# Reading a nanobody interface with ribosomal protein uL18

This site on large ribosomal subunit protein uL18 sets aromatic rings beside arginines and polar loops. A binder must cover the rings while offering partners to polar groups that lose their water. All structures and outcomes here come from a predictive model, and real binding may differ.

Target: MKYTRKDSIIKRHRRVRKKVFGTSERPRLSVFRSNMHIYAQVIDDTKQHTLVAASTLEAEVKSTIKSGANCDASIQIGKLIAQRSLEKGIEKVVFDRGGNLYHGRVKALAEAAREAGLDF

Starting nanobody: EVKLVESGGGLVQPGGSLRLSCAASGSISADGPMGWYRQTPGKQRDLVADIFTPDFTIYGDSVKGRFTISRDNTKNTVYLQMNSLKPEDTAVYYCYGEDDDDKKYWGQGTQVTVSS

The two are predicted to dock like this:
Amino acid sequence: MKYTRKDSIIKRHRRVRKKVFGTSERPRLSVFRSNMHIYAQVIDDTKQHTLVAASTLEAEVKSTIKSGANCDASIQIGKLIAQRSLEKGIEKVVFDRGGNLYHGRVKALAEAAREAGLDF
Amino acid sequence: EVKLVESGGGLVQPGGSLRLSCAASGSISADGPMGWYRQTPGKQRDLVADIFTPDFTIYGDSVKGRFTISRDNTKNTVYLQMNSLKPEDTAVYYCYGEDDDDKKYWGQGTQVTVSS
Repeated sequence: MKYTRKDSIIKRHRRVRKKVFGTSERPRLSVFRSNMHIYAQVIDDTKQHTLVAASTLEAEVKSTIKSGANCDASIQIGKLIAQRSLEKGIEKVVFDRGGNLYHGRVKALAEAAREAGLDF
Repeated sequence: EVKLVESGGGLVQPGGSLRLSCAASGSISADGPMGWYRQTPGKQRDLVADIFTPDFTIYGDSVKGRFTISRDNTKNTVYLQMNSLKPEDTAVYYCYGEDDDDKKYWGQGTQVTVSS
């Protein structure tokens, strides 16, 4: 039935998301963004727990930024997640942009984390 | 297209509880954020809670420990359990979500009033 084929074509435009896996030696740096904030986690997927986290929701970060929804905030979170990771001996990560495109806030965070010493 | 409809608001005494529901129609992202935001007159909308995965939820500082966000993907519904309510929790509560193309959607809002 022609109607059924058109419905199938519409569903094919949905973006497909690829899964990234982090190990104990190279954990996953995962980025989540919402309407008001950006969140970063370094996760060991073999143990299913978060090793390091940073976000614009933290009081320490809130006092130094005007908004949690821009690239300046994303740069600060990128520096912070890298600093906290290095303090715990985590130097190498695999980057997981999630379903987000690599630009804007996500790119700003990743570039700042790399500049601050994370290898990915 | 995605449509978000809130329910469960109302008048409650301090110390009381309410449960908000937000039913999503259309292709809301299973991997994208959903959440609750609130607004009082003359102020901007504030984060109440975001849920990304069952294992990753975020709360605003003023509600942490009192509110719980959860998501039922079989019903396309997100919930906010609000316990130990205080007068400062009085606001219009908005449901928020994204589709797989990162397009943002808001509900119409539901009023929560905490008063003696």

Numbering is sequential along each chain, rather than by an antibody scheme. Residues belong to the binder unless marked as the target's. Each design is made from, and compared with, the best so far, called the parent.

## Asp50 to His, Phe52 to Pro, Ile58 to Pro, Asp102 to Asn

Problem: What follows from three CDR2 mutations and a neutralized CDR3 acid?

Solution: The design underperforms in silico and cannot be placed reliably. In the parent, Phe52 lies against target Phe32, Arg33, Ser34 and Tyr39, while Asp102 forms salt bridges with target Arg15 and Arg33. Removing both ring and charge may cost too much.

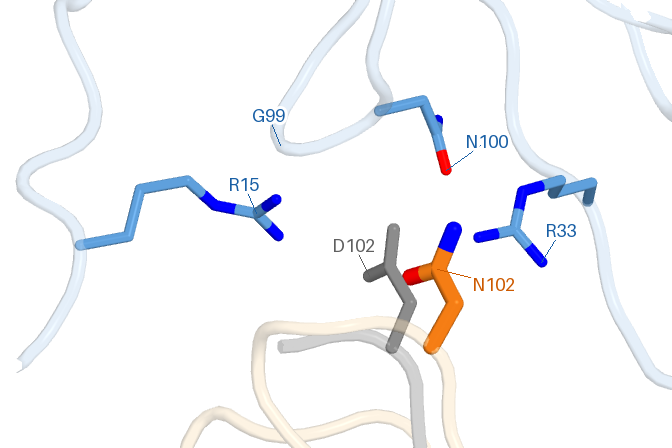
Asp102 to Asn on the parent's pose near target Arg15 and Arg33, with the old side chain gray, the new orange and the target blue. In every panel, a dashed line is a polar contact in that particular model; the text counts only contacts that most of the models share.

## Asp50 to Asn, Tyr59 to Gly, Asp100 to Arg

Problem: How does a more positive binder fare?

Solution: Predicted binding is weaker, with no dependable pose. The parent's Asp50 hydrogen-bonds to target Ser34, and its Asp100 backbone to target Arg15. An arginine so near another might be repelled.

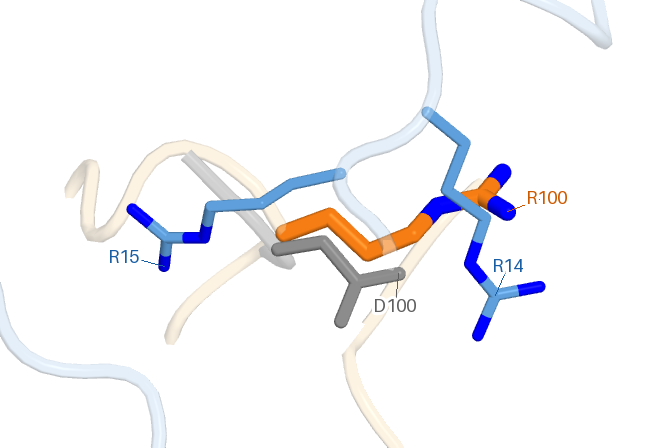
Asp100 to Arg on the parent's pose, near target Arg14 and Arg15.

## Asp50 to Phe, Phe56 to Asn, Asp100 to Asn, Asp102 to Ser

Problem: What if CDR2 moves a ring and three acids go?

Solution: Computed binding is about level, so the parent stays. In a different pose, Phe50 rests on target Tyr39, Asn56 hydrogen-bonds to target Gln41, and Ser102 to the target's Gly99 backbone. These contacts may offset the lost salt bridges.

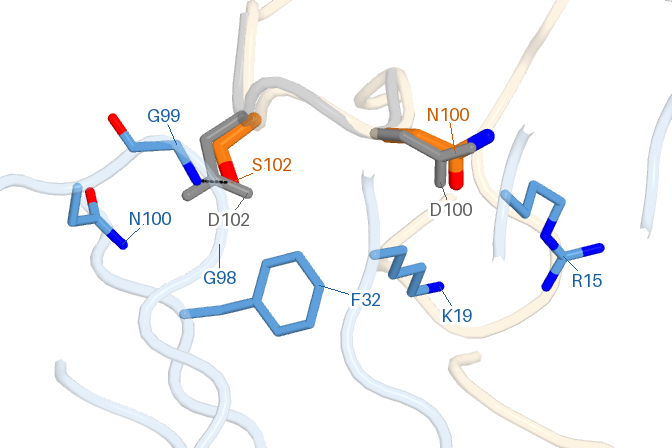
Asp102 to Ser and Asp100 to Asn near target Arg15 and Gly99, with the parent overlaid on the new pose.

## Pro33 to Ile, Asp100 to Glu

Problem: What do a branched CDR1 residue and a longer acid do?

Solution: The predicted effect is negative, and the placement uncertain. The parent's Pro33 only grazes target Arg33, and glutamate preserves the charge at 100, so contacts offer little explanation.

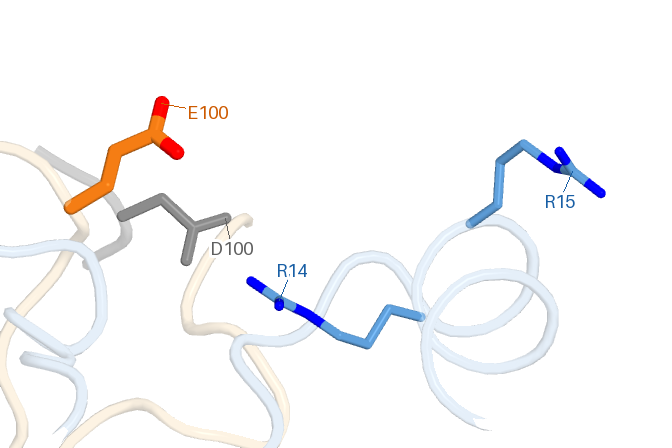
Asp100 to Glu near target Arg14 and Arg15.

## Tyr96 to Met, Glu98 to Asp, Asp100 to Tyr

Problem: How does moving a tyrosine along CDR3 play out?

Solution: Computed binding goes down, and no clear pose emerges. Tyr96 lies against target Asn35 in the parent, and flexible methionine may replace that flat surface poorly.

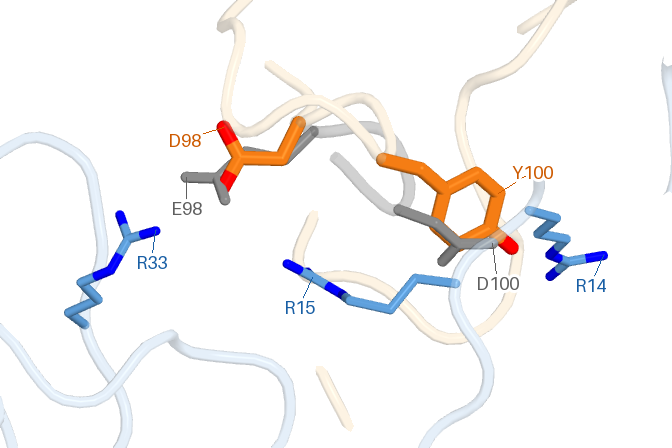
Asp100 to Tyr and Glu98 to Asp on the parent's pose, near target Arg15 and Arg33.

## Ile58 to Thr, Asp102 to Thr

Problem: What happens with threonine in both CDR2 and CDR3?

Solution: This design underperforms in silico, without a trustworthy pose. Threonine offers target Tyr39 less nonpolar surface than Ile58 does, and cannot form Asp102's salt bridges. Either change could matter.

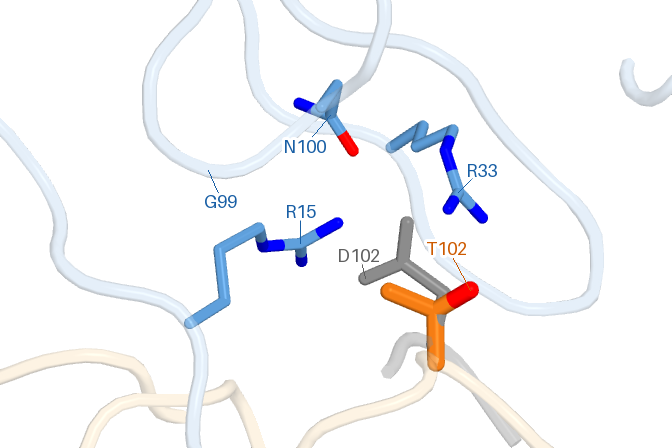
Asp102 to Thr on the parent's pose, near target Arg15 and Arg33.

## Ala30 to Gln, Phe52 to Leu, Ile58 to Arg, Asp100 to Glu

Problem: What comes of mutating all three loops?

Solution: Predicted binding is weaker, and the pose unresolved. Phe52 and Ile58 both cover target Tyr39 in the parent. A smaller leucine and a charged arginine plausibly do so less well.

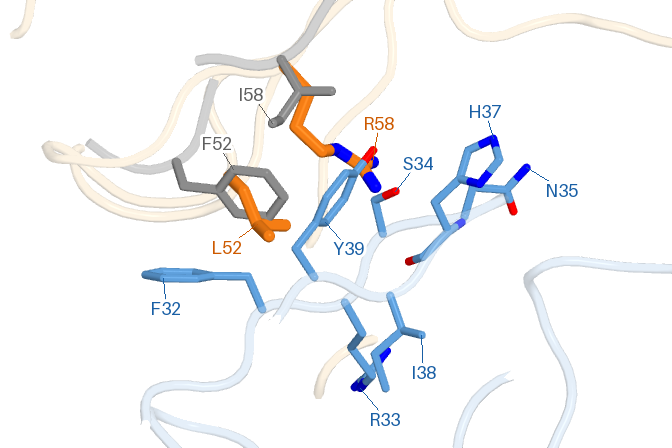
Phe52 to Leu and Ile58 to Arg on the parent's pose, near target Phe32 and Tyr39.

## Pro33 to Trp, Phe52 to Val, Tyr96 to Lys, Lys104 to Ser

Problem: How does trading two aromatics for one in CDR1 fare?

Solution: Computed binding goes down, with no credible placement. The design drops Phe52's ring and alters two partners of target Asn35: Tyr96 and the hydrogen-bonding Lys104. Both patches may suffer.

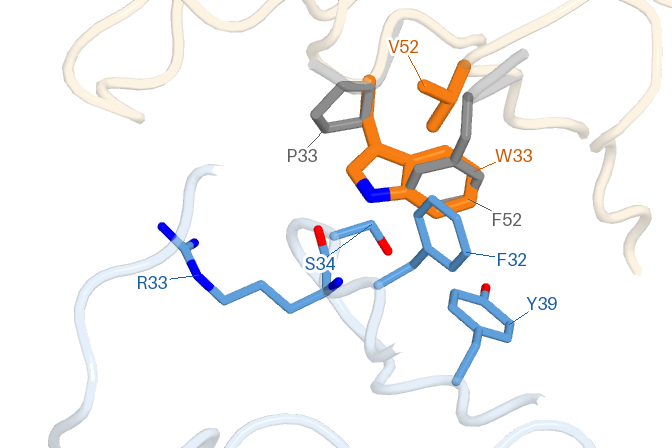
Phe52 to Val and Pro33 to Trp on the parent's pose, near target Phe32, Arg33 and Tyr39.

## Pro54 to Asn, Asp102 to Pro

Problem: What if CDR2 loses a proline and CDR3 gains one?

Solution: The design outperforms its parent in silico and replaces it. The pose shifts, Asn54 brushes target Phe32, and Pro102 only skims target Arg33. Asp102's salt bridges vanish, but Glu98 now pairs with target Arg33. Proline may favor a useful loop shape, though neither mutation is tested alone.

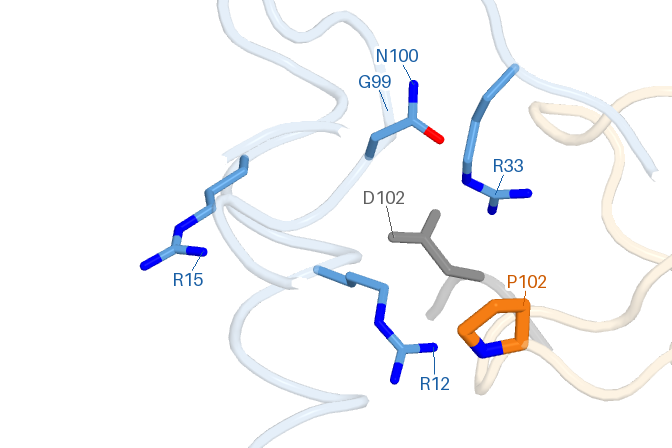
Asp102 to Pro near target Arg15 and Arg33.

## Phe52 to Tyr, Tyr96 to Phe, Glu98 to His, Pro102 to Arg

Problem: What do two hydroxyl changes and a more positive CDR3 do?

Solution: The predicted effect is negative, leaving no reliable pose. Histidine cannot reproduce Glu98's salt bridge, and Arg102 may bring like charge near target Arg33.

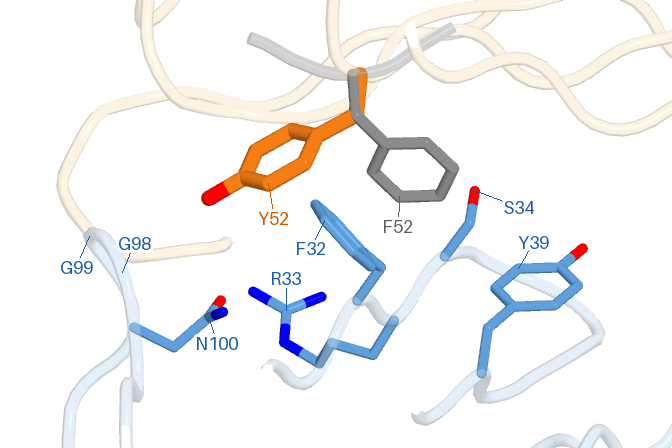
Phe52 to Tyr on the parent's pose, near target Phe32 and Tyr39.

## Ile58 to Pro, Glu98 to Leu, Asp100 to Glu, Asp101 to Tyr

Problem: How does a less acidic CDR3 fare alongside proline at 58?

Solution: Predicted binding is far weaker, and the pose is in doubt. Positions 100 and 101 have no stable contacts to lose. Leucine at 98, however, may deprive target Arg33 of a polar partner.

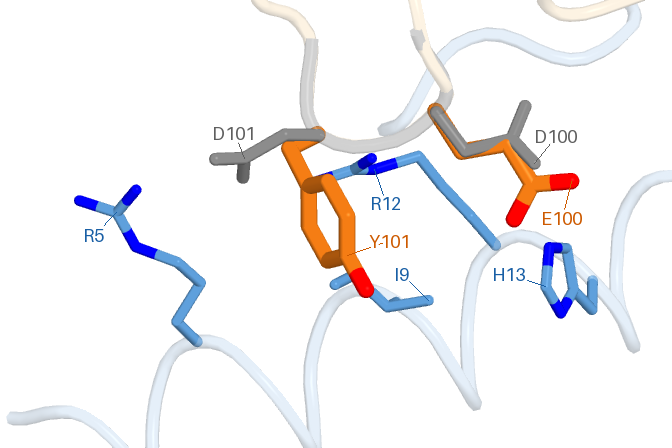
Asp100 to Glu and Asp101 to Tyr on the parent's pose, near target Arg12 and His13.

## Gly32 to Asn, Ile58 to Pro, Glu98 to Gln, Asp100 to Glu

Problem: What if the same mutations at 58 and 100 accompany two amides?

Solution: Computed binding goes up sharply, and all four carry forward. Gln98 trades the salt bridge for a hydrogen bond to the target's Arg33 backbone. Glu100 settles against target Asn100 and Leu101, its backbone bonding to target Arg33 and Leu101, while Asp101's backbone bonds to target His103. Pro58 still meets target Tyr39.

Pro58 and Glu100 also appear in losing designs, so context matters. Neutral, polar glutamine may help CDR3 lie along the target's loop.

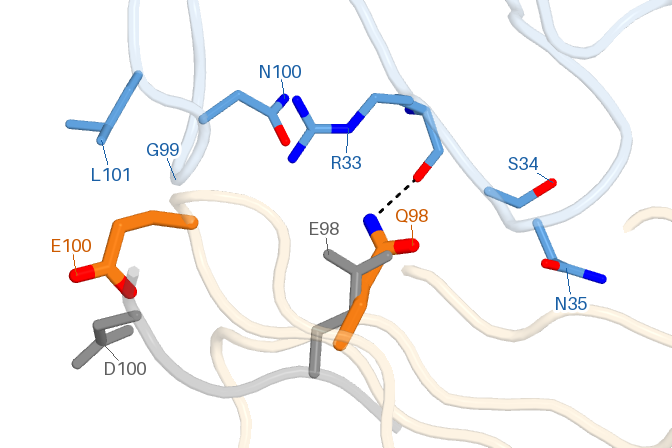
Asp100 to Glu and Glu98 to Gln near target Arg33 and Leu101, with the parent overlaid on the new pose.

## Asp31 to Trp, Asp50 to Glu, Tyr96 to Arg, Glu100 to Gly

Problem: What follows from three larger side chains and a glycine?

Solution: The design underperforms badly in silico. The pose shifts, and although Glu50 keeps the hydrogen bonds to target Ser34 and Tyr39, Arg96 hardly reaches target Asn35. Gly100 loses Glu100's packing and backbone bonds, perhaps because glycine loosens the loop.

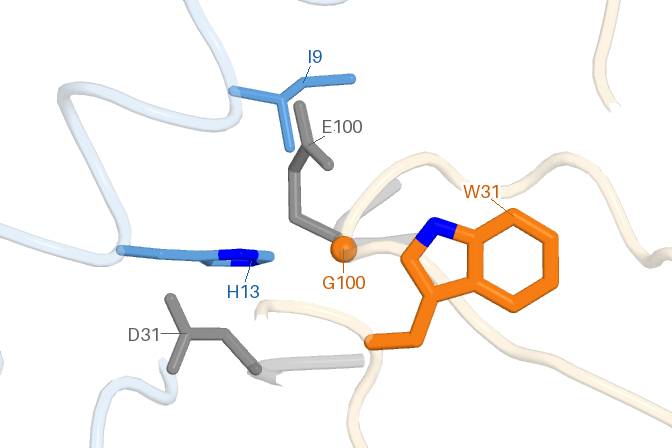
Glu100 to Gly and Asp31 to Trp near target Ile9 and His13, with the parent overlaid on the new pose.

## Phe52 to Leu, Phe56 to Trp, Pro102 to Leu

Problem: What does resizing three nonpolar residues do?

Solution: The predicted effect is strongly negative. In a shifted pose, Leu52 and Leu102 no longer pack against target Arg33, and Trp56 leaves target Phe32 for target Ala53 and Ser55. Glu100 loses its backbone bonds, suggesting that the new packing displaces CDR3.

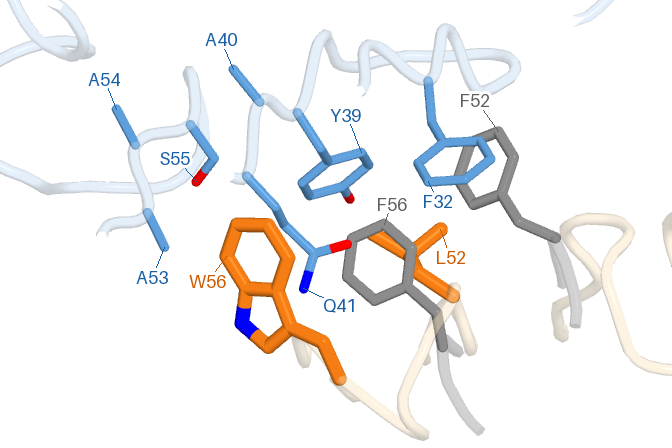
Phe56 to Trp and Phe52 to Leu near target Phe32, Tyr39 and Gln41.

## Phe52 to Met, Pro58 to Asn

Problem: How do two more flexible CDR2 residues fare?

Solution: Computed binding goes down steeply, with no convincing pose. Both parent residues press rings against target Tyr39, a fit that methionine and polar asparagine may be unable to match.

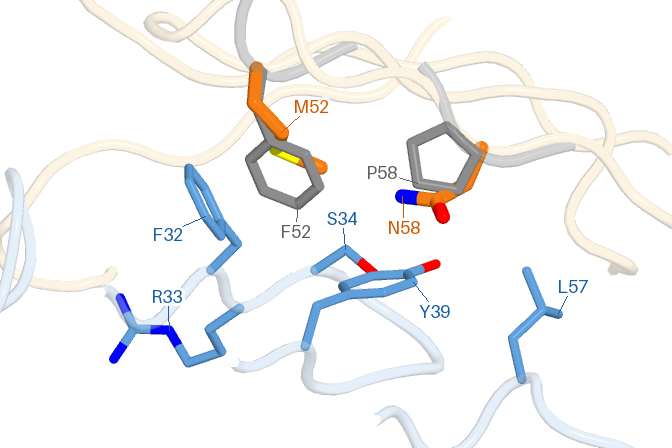
Phe52 to Met and Pro58 to Asn on the parent's pose, near target Phe32 and Tyr39.

## Pro33 to Ala, Asp101 to Tyr, Lys104 to His

Problem: What if CDR1 loses a proline and CDR3 two charges?

Solution: Predicted binding is stronger, making this the new parent. Tyr101 keeps Asp101's contacts with target Leu101 and His103, and its ring may suit leucine better than an acid does. His104 gives up the hydrogen bond to target Asn35. Elsewhere, Asn32 bonds to the target's Gly99 backbone and Gln98 to the target's Arg33 side chain. No single mutation can be credited.

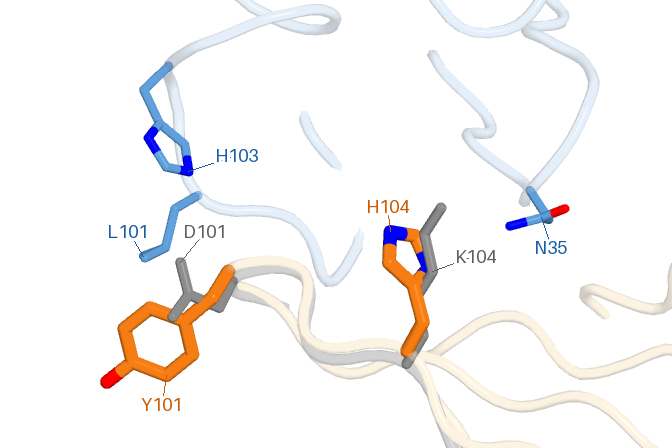
Asp101 to Tyr and Lys104 to His near target Asn35, Leu101 and His103.

## Pro58 to Ile, Tyr59 to Phe, Pro102 to Gln

Problem: What comes of replacing two prolines and removing a hydroxyl?

Solution: The design underperforms heavily in silico and has no secure pose. The parent's Pro58 and Pro102 rest on target Tyr39 and Arg33, respectively. Isoleucine at 58 serves earlier designs, so these prolines may suit this particular loop arrangement.

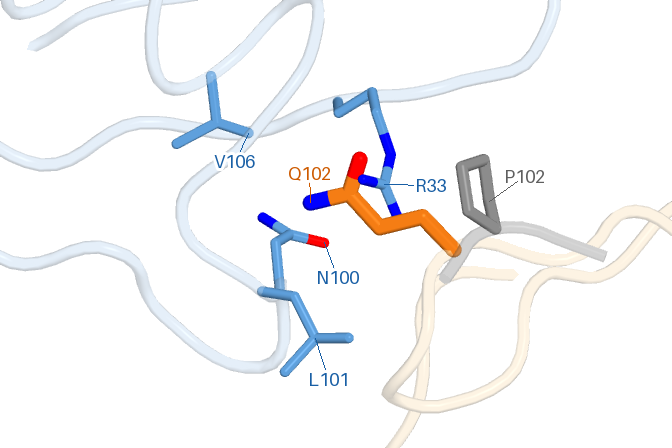
Pro102 to Gln on the parent's pose, near target Arg33 and Leu101.

## What this target wants

The best design is the one that adds Ala33, Tyr101 and His104. It far outperforms the start in silico, with a confidently predicted interface.

Final nanobody: EVKLVESGGGLVQPGGSLRLSCAASGSISADNAMGWYRQTPGKQRDLVADIFTNDFTPYGDSVKGRFTISRDNTKNTVYLQMNSLKPEDTAVYYCYGQDEYPKHYWGQGTQVTVSS

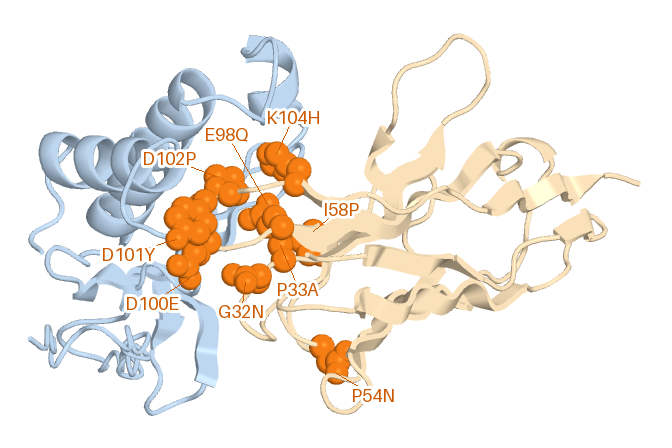
The final complex, with the target pale blue, the binder pale orange and side chains that differ from the start as orange spheres.

The predictions favor phenylalanines at 52 and 56 over the target's strand residues Phe32 and Tyr39, with compact Pro58 alongside and Asp50 bonding to target Ser34 and Tyr39. Aromatic Tyr37, Tyr96 and Trp106 surround target Asn35, while Asp31 and Asp61 pair with target Arg17 and Lys62.

In CDR3, they favor close fit and hydrogen bonding over keeping every charge. Neutral Gln98 and rigid Pro102 meet target Arg33, while Glu100 and Tyr101 pack against target Leu101 and bond through their backbones.

They disfavor replacing Phe52, Tyr96 or the established prolines at 58 and 102, and putting glycine or arginine at 100. Because mutations always come in groups, these preferences remain inferences.